Changing a minibinder against a glyoxalase-related protein

The starting design was a 64-residue minibinder that sat with its third strand paired alongside a strand of the target, a glyoxalase-related protein domain-containing protein from Alphaproteobacteria. Nothing was measured at the bench; all structures and outcomes here were computed predictions.

Target sequence: MINQDLTASNLKQQATRLRKFLATKNIEIGHSLALEAIANQHGYRDWNVLCSKLEPEEPTWPEIGKRVSGTYLGHAFTGIVHSVHVSKQPNIRRYTFLFDKPVDVVKSDKFTNLRRRISLDLNADLISVNTKGVIDNLLILDR

Starting binder sequence: QEYEELAKRALKLLEKLSGNVEYSIYRYKKGGGYYYSFYNPETDDWWKVHEKDLSDLIEYLENQ

The predicted pose of the binder on its target:
């Protein structure tokens, strides 16, 4: 229970919800203070200490055939993992996804660009990266 | 025809932008005119455009 609910991303989400709630009460706090508050709630002095105690998030690399969802160029999609290729870079894998429905990736009423099969590199957070390993946010998988 | 030349220009732009992937081009009638489709077999990627809008597609591709 504790390990499954105590990830950096989950705790950051808690901090965001705390800020939102306090704002409804005319109490505005910064992001760093919200993270510190969340850390103190869990018994730690500050955010850096809490993060040092978190178990590494298990890389949840979806396997071939798994149903996935996410966004591609800002468009929601569902589909399956068609292939996965590992590389020399241990935290980057090349994924090919097959969308259930083609995604029209252009915002025009005069022409369409339908894509159904997409190959790109994902980091361990399941966010796409360019050829230099830098996050490009072209595709983001839902966890 | 004028639209055929525009379609050839769009095809060349798509091939350039894709790194010289050979697109398939299709022309078909639907409703009040002809549509052009451009297919990238490497990515299973379709562009579709009415002939009257080919110049708009070309402008878009030139700005990519």
């Amino acid at each position: 229970m504790i390990n499954q609910d105590l990830t950096a991303s989950n705790l950051k989400q808690q901090a965001t919800r705390l800020r939102k709630f306090l704002a409804t009460k005319n109490i505005e706090i910064g992001h760093s203070l919200a993270l510190e508050a969340i850390a103190n709630q869990h018994g730690y002095r500050d955010w850096n200490v809490l993060c040092s105690k978190l178990e590494p998030e298990e890389p949840t690399w979806p396997e071939i055939g798994k149903r996935v969802s996410g966004t591609y160029l800002g468009h929601a999609f569902t589909g399956i993992v068609h292939s996965v290729h590992v590389s020399k870079q241990p935290n980057i894998r090349r994924y090919t996804f097959l969308f259930d429905k083609p995604v029209d990736v252009v915002k025009s009423d005069k022409f369409t660009n339908l894509r159904r099969r997409i190959s790109l590199d994902l980091n361990a957070d399941l966010i796409s990266v360019n050829t230099k390993g830098v996050i490009d946010n072209l595709l983001i998988l839902d966890r | 025809q004028e639209y055929e030349e525009l379609a050839k220009r769009a095809l060349k732009l798509l091939e350039k932008l894709s790194g010289n992937v050979e697109y398939s081009i299709y022309r078909y009638k639907k409703g009040g005119g002809y549509y052009y489709s451009f297919y990238n077999p490497e990515t299973d990627d379709w562009w579709k455009v009415h002939e009257k809008d080919l110049s708009d597609l070309i402008e878009y591709l030139e700005n990519q």

Binder Trp46 and Lys48 made backbone hydrogen bonds with target Leu114 and Thr112. The binder's Trp47, Val49, Leu57 and Tyr60 gathered around target Phe111, while its aspartates met target Lys110, Arg115 and Arg117. Throughout, residues numbered above 64 belong to the target. Each new design was made from, and compared with, the best so far, called the working design.

The first design combined P41K, D45L and D56N. Pro41 had grazed target Arg117, while Asp45 and Asp56 had formed salt bridges with Arg115 and Lys110. Following these changes, the binder was predicted to bind far more weakly. It could not be placed reliably on the target, plausibly because it had lost two acids and gained a lysine beside a positive surface.

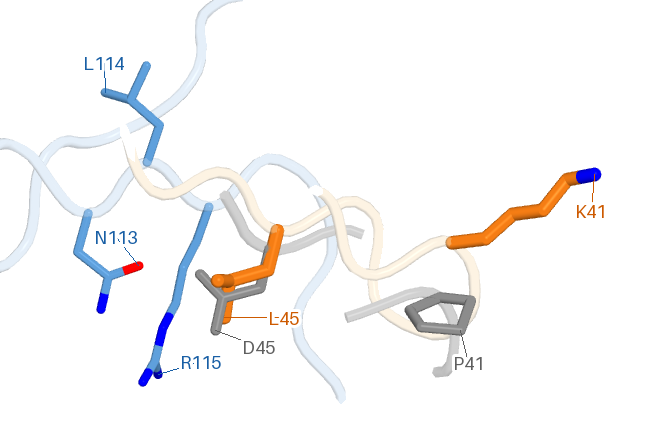
D45L and P41K are shown with target Asn113, Leu114 and Arg115, with old side chains gray, new ones orange and target residues blue. Only one of the repeated predictions is pictured each time, with dashes for its possible hydrogen bonds; the text goes by what most predictions agree on, which may be fewer bonds.

Next came D44E and D53F. Asp44, on the pairing strand, had rested against target Arg117, and Asp53, in a loop, against Lys110. For this pair, the predicted binding verdict was favorable, and both changes entered the working design. The new residues kept the same partners. Glutamate may reach the arginine more easily, and phenylalanine may cover the lysine's hydrocarbon stem, but neither was tested alone.

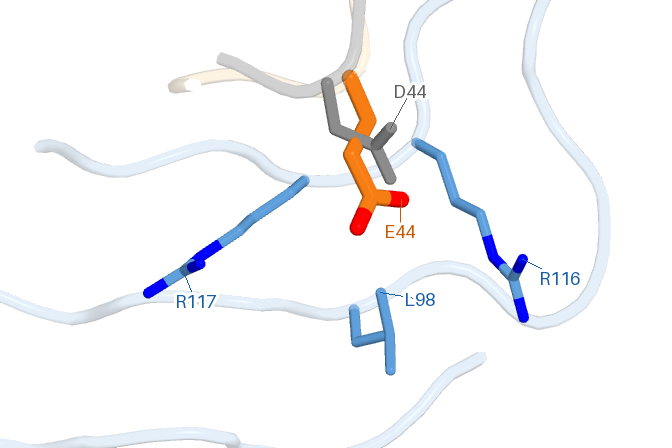
D44E is shown with target Leu98, Arg116 and Arg117.

F53R and L57I replaced the ring against target Lys110 and a second-helix leucine against Phe111. With the working design as the baseline, they lowered predicted affinity. Ile57 still touched Phe111, but Arg53 put a positive charge near Lys110, and the Asp56 salt bridge and Glu44's packing against Arg117 disappeared. Charge repulsion was a likely contributor.

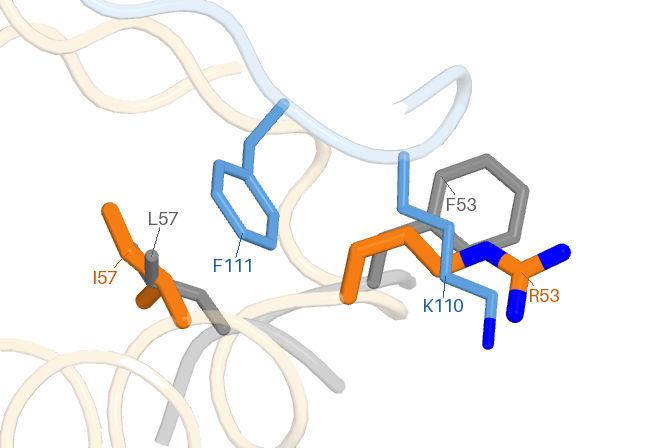
F53R and L57I are shown with target Lys110 and Phe111.

Another design carried E42Y, T43R and K48I. Loop residues Glu42 and Thr43 had brushed target Arg117, Thr43 also Arg116, and Lys48 had paired with Thr112. The changes probably left binding about as tight, by the prediction, and were set aside. Ile48 kept its backbone bond, and Arg43 and Glu44 gained backbone bonds with Arg117 and Arg116. The loss of Asp45's salt bridge to Arg115 may have offset these.

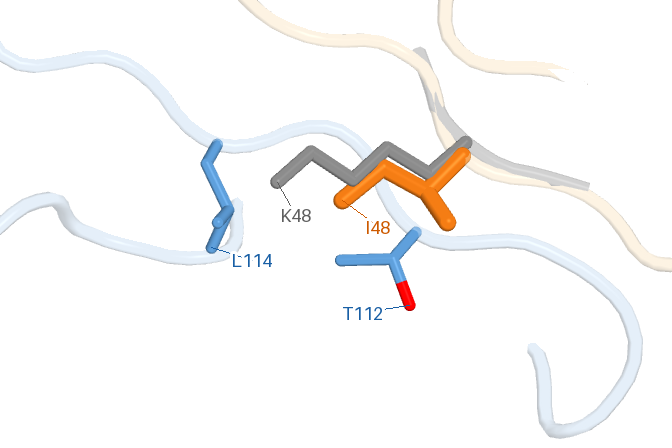
K48I is shown with target Thr112 and Leu114.

E42N and W46Y changed the glutamate near target Arg117 and the tryptophan whose backbone bonded to Asn113 and Leu114. Introducing them was expected to leave binding essentially intact, and the working design stayed. Asn42 made no lasting contact, while Tyr46 kept both bonds and leaned on Leu114. Glu44 gained a salt bridge to Arg117 and Lys48 packed against Thr112, without net benefit. Backbone bonding may explain why another aromatic residue could serve at 46.

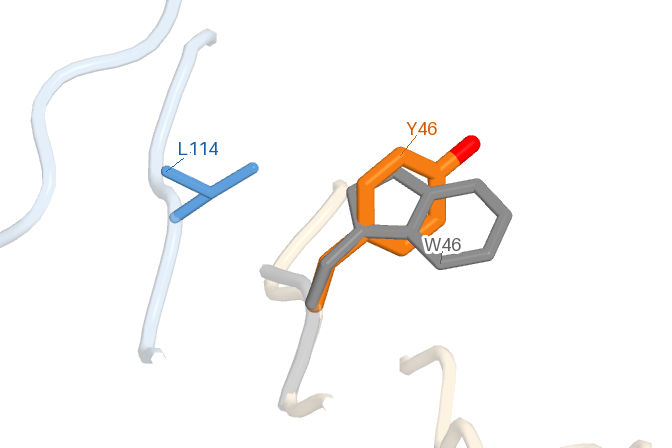
W46Y is shown with target Leu114.

E44R and L57Y altered residues that had lain against target Arg117 and Phe111. The computed binding outcome, relative to the working design, was a large loss. No dependable bound arrangement emerged. Arginine facing arginine could be repulsive, and tyrosine may have been too bulky for the leucine's place.

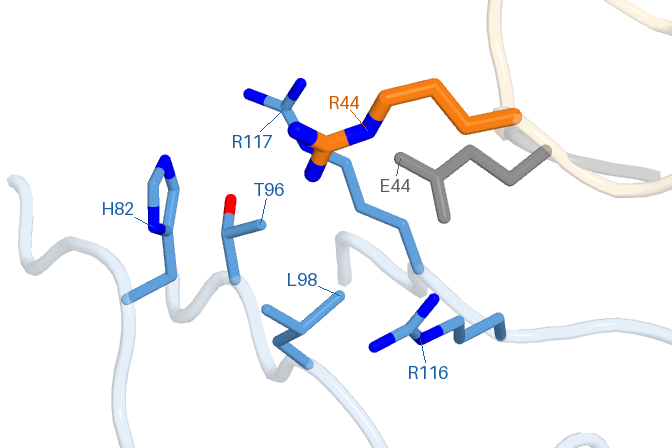
E44R is laid onto the earlier design's pose, with target His82, Thr96, Leu98, Arg116 and Arg117.

The next design joined E44R with K48I and F53M, at positions that had met target Arg117, Thr112 and Lys110, respectively. Following these changes, the binder was modelled as binding much more weakly. Those contacts persisted, but Arg44 brought like charges together, and Asp45 and Trp46 lost their hydrogen bonds to Asn113. The charge reversal was the likeliest cause, though removing the Phe53 ring may also have mattered.

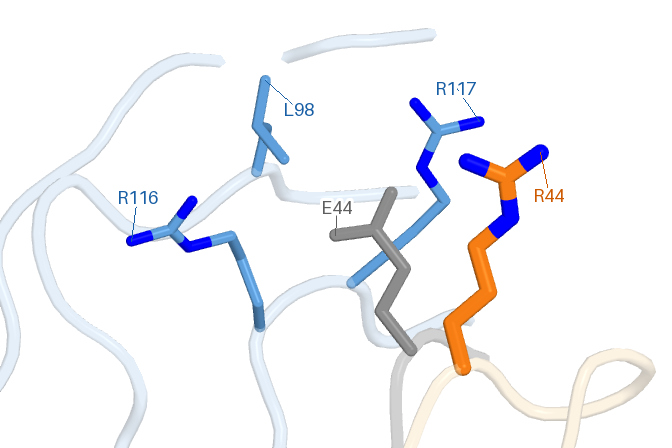
E44R is shown with target Leu98, Arg116 and Arg117.

V49G and D56G replaced the strand valine against target Phe111 and the helix aspartate bridging to Lys110. Looking at these changes, the predicted verdict was strongly unfavorable. The binder's position on the target became uncertain. Glycine offers neither packing surface nor charge, and its flexibility may have loosened both strand and helix.

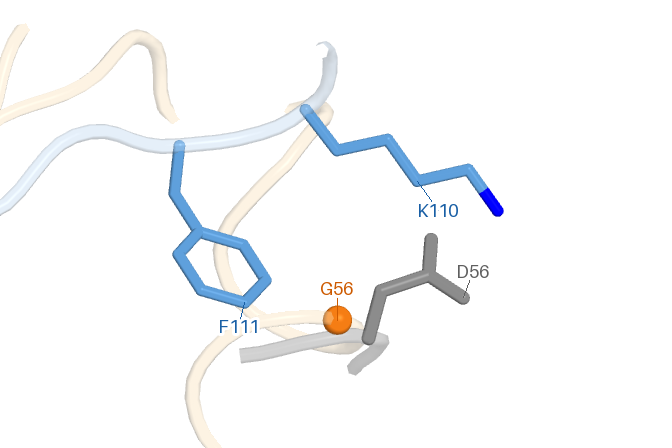
D56G is laid onto the earlier design's pose, with target Lys110 and Phe111.

E44D, K48Q and V49K all fell on the pairing strand, where the old residues had met target Arg117, Thr112 and Phe111. Against the working design, they sharply lowered predicted affinity, and no trustworthy complex was found. Since the starting design had docked with Asp44, suspicion fell mainly on Lys49, a charge placed in a hydrophobic contact.

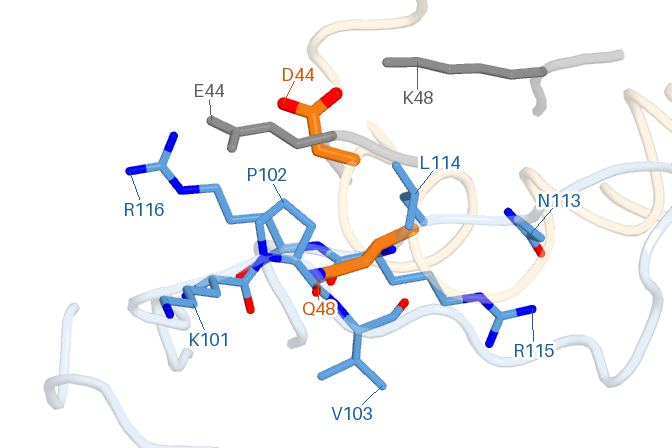
E44D and K48Q are laid onto the earlier design's pose, with target residues including Pro102, Leu114, Arg115 and Arg116.

Then came T43D, E44K and D56N. Thr43 had skimmed target Arg116 and Arg117, Glu44 had rested on Arg117, and Asp56 had bridged to Lys110. The prediction was that these changes probably left the binder holding less tightly. Asp43 grazed Arg117, Lys44 touched Leu98 and Arg117, and new backbone bonds joined Lys44 to Arg116 and Glu42 to Arg117. Asn56, however, made no salt bridge. Poorer charge matching seemingly outweighed the added contacts.

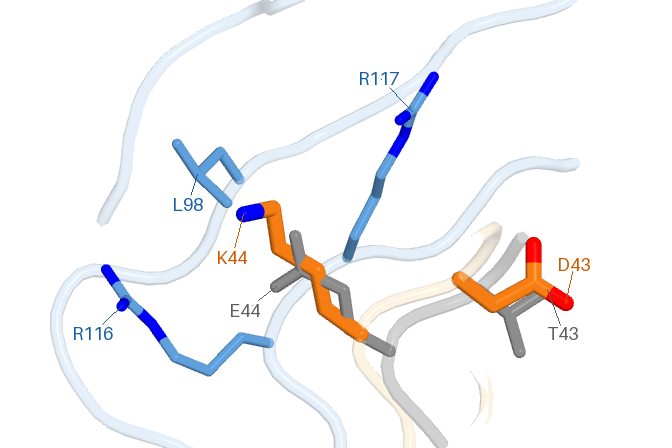
E44K and T43D are shown with target Leu98, Arg116 and Arg117.

V49L, F53W and Y60M changed residues facing a target loop: Val49 had touched Phe111, Phe53 Lys110, and Tyr60 both Val106 and Phe111. Introducing them was predicted to lower binding. Leu49 and Trp53 kept their partners, but Met60 missed Val106, and Asp45 traded its Asn113 hydrogen bond for packing against Arg115. Shape may matter here as much as hydrophobic character.

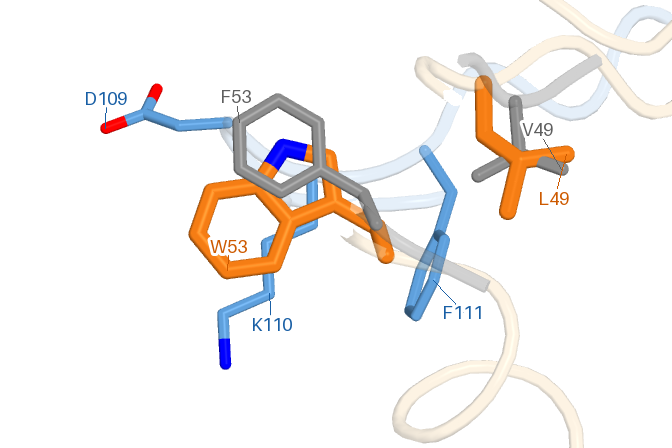
V49L and F53W are shown with target Asp109, Lys110 and Phe111.

S37V, T43R and K48I came together next. Ser37, on the second strand, had no regular target partner, Thr43 had brushed Arg116 and Arg117, and Lys48 had paired with Thr112. The predicted outcome, compared with the working design, was a gain, and all three were carried forward. Their own contacts stayed alike, but Glu44 gained a backbone bond to Arg116 and a salt bridge to Arg117, Trp46 reached Pro102, and Asp45 lost its bridge to Arg115. T43R and K48I had been neutral alongside E42Y, so either the strand-favoring Val37 helped or Tyr42 had masked a benefit.

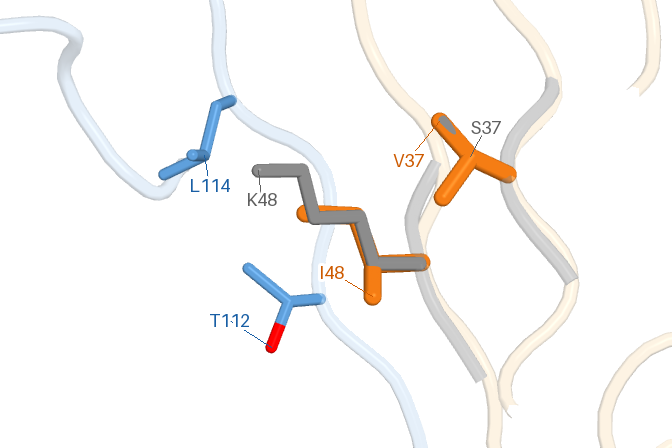
K48I and S37V are shown with target Thr112 and Leu114.

E4K, I25S and Y28D altered the binder's first helix and first strand, at residues with no lasting target contact. Following these changes, the binder was expected to bind more weakly. The new residues also stayed clear of the target, so contacts did not explain the result. Replacing two large, strand-favoring residues may have unsettled the fold.

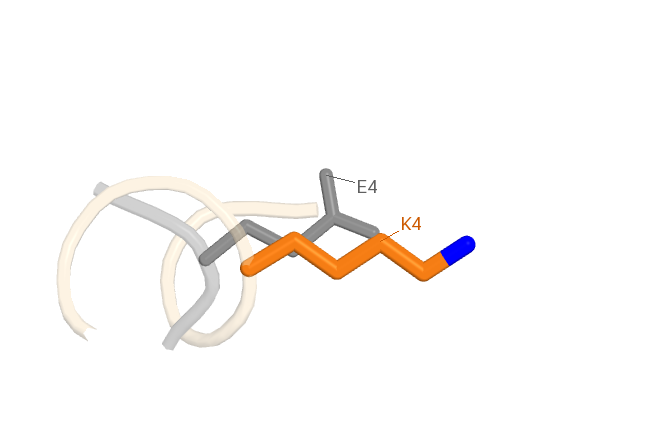
E4K is shown, with no target residue close enough to draw.

V49G and F53L changed the side chains against target Phe111 and Lys110. For this design, the computed binding verdict was strongly unfavorable. Leu53 still lay on Lys110, but Gly49 only skimmed Lys110 and Phe111. Both designs containing Gly49 fared very poorly, suggesting that valine supplied important packing or strand stiffness.

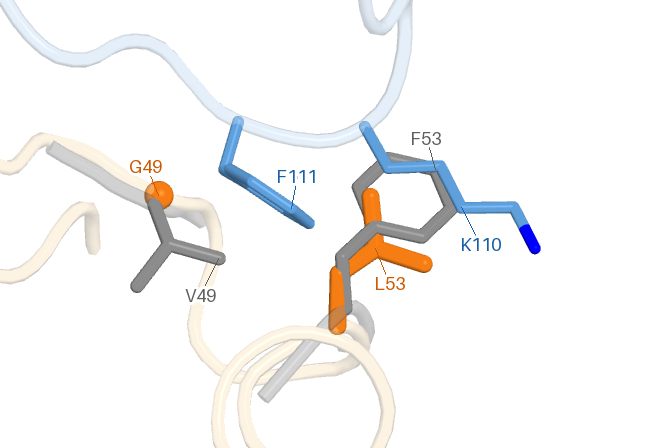
V49G and F53L are shown with target Lys110 and Phe111.

R43E and I48R replaced the loop arginine bordering target Arg116 and Arg117 and the isoleucine paired with Thr112. Taking the working design as the baseline, they reduced modelled affinity. Glu43 grazed Arg117, Arg48 kept the backbone bond, and Asp45 even regained its salt bridge with Arg115. The contacts offered no clear explanation, although isoleucine may support the strand better.

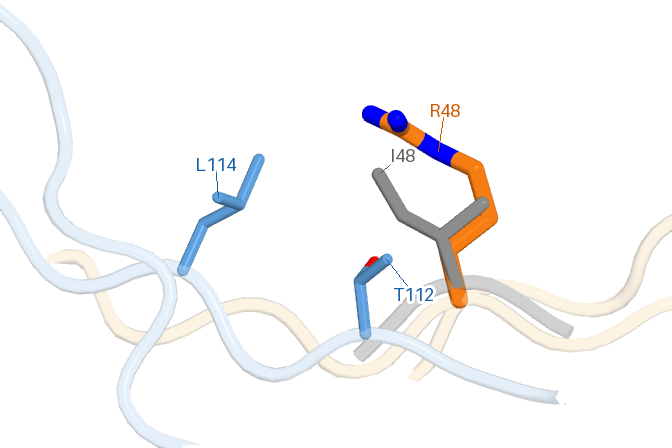
I48R is shown with target Thr112 and Leu114.

Another design combined E42D, R43L and V49I. Glu42 and Arg43 had lightly touched target Arg117, Arg43 also Arg116, and Val49 had sat against Phe111. These changes probably left binding less tight, according to the prediction. Asp42 and Leu43 brushed Arg117, and Ile49 still met Phe111. With contacts so similar, the cause was unclear; the larger isoleucine may have fitted less well.

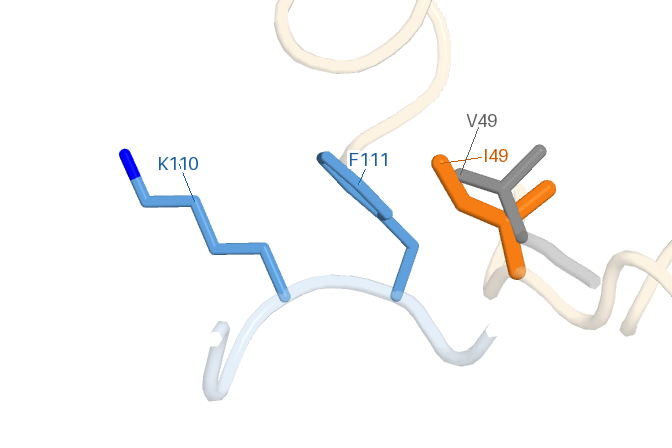
V49I is shown with target Lys110 and Phe111.

R43K, E44Q and Y60D followed. Arg43 had bordered target Arg116 and Arg117, Glu44 had formed salt bridges with both, and Tyr60 had covered Val106 and Phe111. Introducing the three was expected to lower binding. Lys43 grazed Arg117, Gln44 kept the backbone bond to Arg116 without the salt bridges, and Asp60 touched only Phe111. Lost charge pairing and lost aromatic packing could each have contributed.

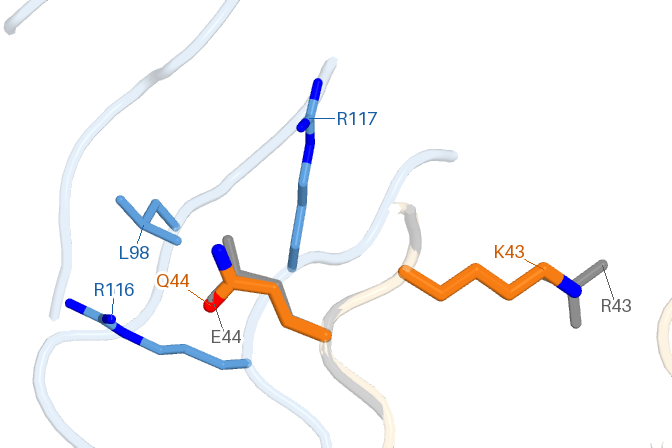
E44Q and R43K are shown with target Leu98, Arg116 and Arg117.

D56G and L57Y changed helix neighbors that had bridged to target Lys110 and pressed against Phe111. The predicted outcome, set against the working design, was a heavy loss. Gly56 lost Lys110 and merely brushed Phe111, Tyr57 stayed on Phe111, and Trp46 left Pro102. The missing salt bridge and a less stable helix were plausible causes, though tyrosine's bulk could not be excluded.

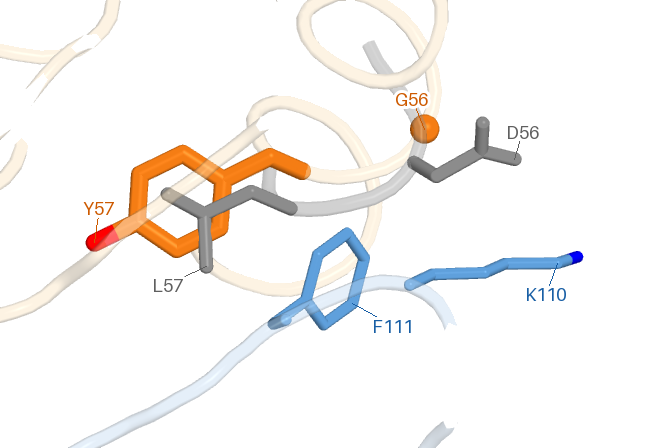
D56G and L57Y are shown with target Lys110 and Phe111.

G32P, D45E and E62K were then combined. Asp45 had hydrogen-bonded to target Asn113, while Gly32, in a loop, and Glu62, in the second helix, had no consistent target partner. Following these changes, the binder was predicted to bind more strongly, and all three were kept. Glu45 held Asn113 and also formed a salt bridge with Arg115, perhaps through its longer reach. Pro32 and Lys62 stayed off the interface but may have helped through the fold.

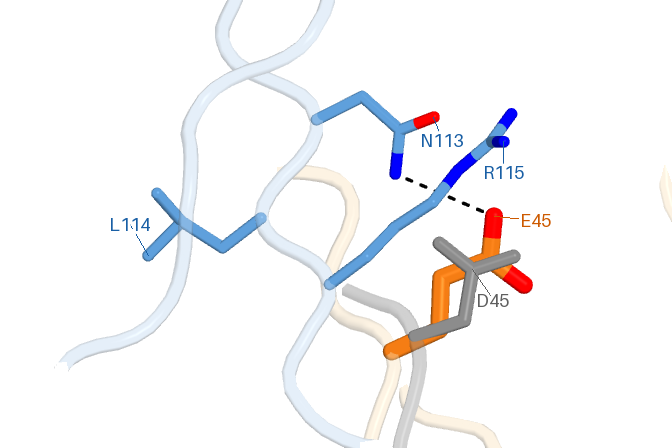
D45E is shown with target Asn113, Leu114 and Arg115.

That design was the best overall, with a confidently modelled interface and far better predicted binding than the start. It carried G32P, S37V, T43R, D44E, D45E, K48I, D53F and E62K.

Final binder sequence: QEYEELAKRALKLLEKLSGNVEYSIYRYKKGPGYYYVFYNPEREEWWIVHEKFLSDLIEYLKNQ

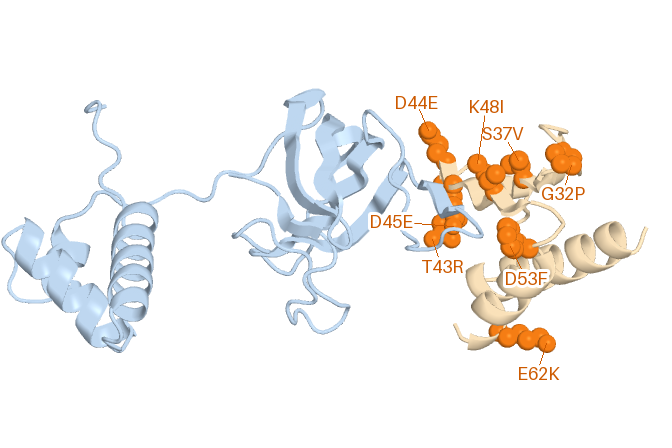
The whole final complex is shown, with the target pale blue, the binder pale orange and side chains that differ from the start as orange spheres.

For this target, the predictions favored a binder strand whose backbone at 44, 46 and 48 paired with target Arg116, Leu114 and Thr112, with an aromatic residue at 46 and, in the best design, isoleucine at 48. They favored acids facing the target's positive charges: glutamate at 44 for Arg116 and Arg117, glutamate at 45 for Arg115 and a hydrogen bond to Asn113, and aspartate at 56 for Lys110. They also favored binder Phe53 against Lys110, and a close-fitting hydrophobic group of Trp47, Val49, Leu57 and Tyr60 around target Phe111 and Val106, although Trp47 was never varied.

The predictions disfavored designs with a positive charge at binder positions 44, 49 or 53, without the acids at 44, 45 or 56, or with glycine at 49 or 56. Designs that reshaped the side chains around target Phe111, or put small polar residues at binder positions 25 and 28, also fell behind. Because changes always came in groups, each preference remained an inference from the combinations tried.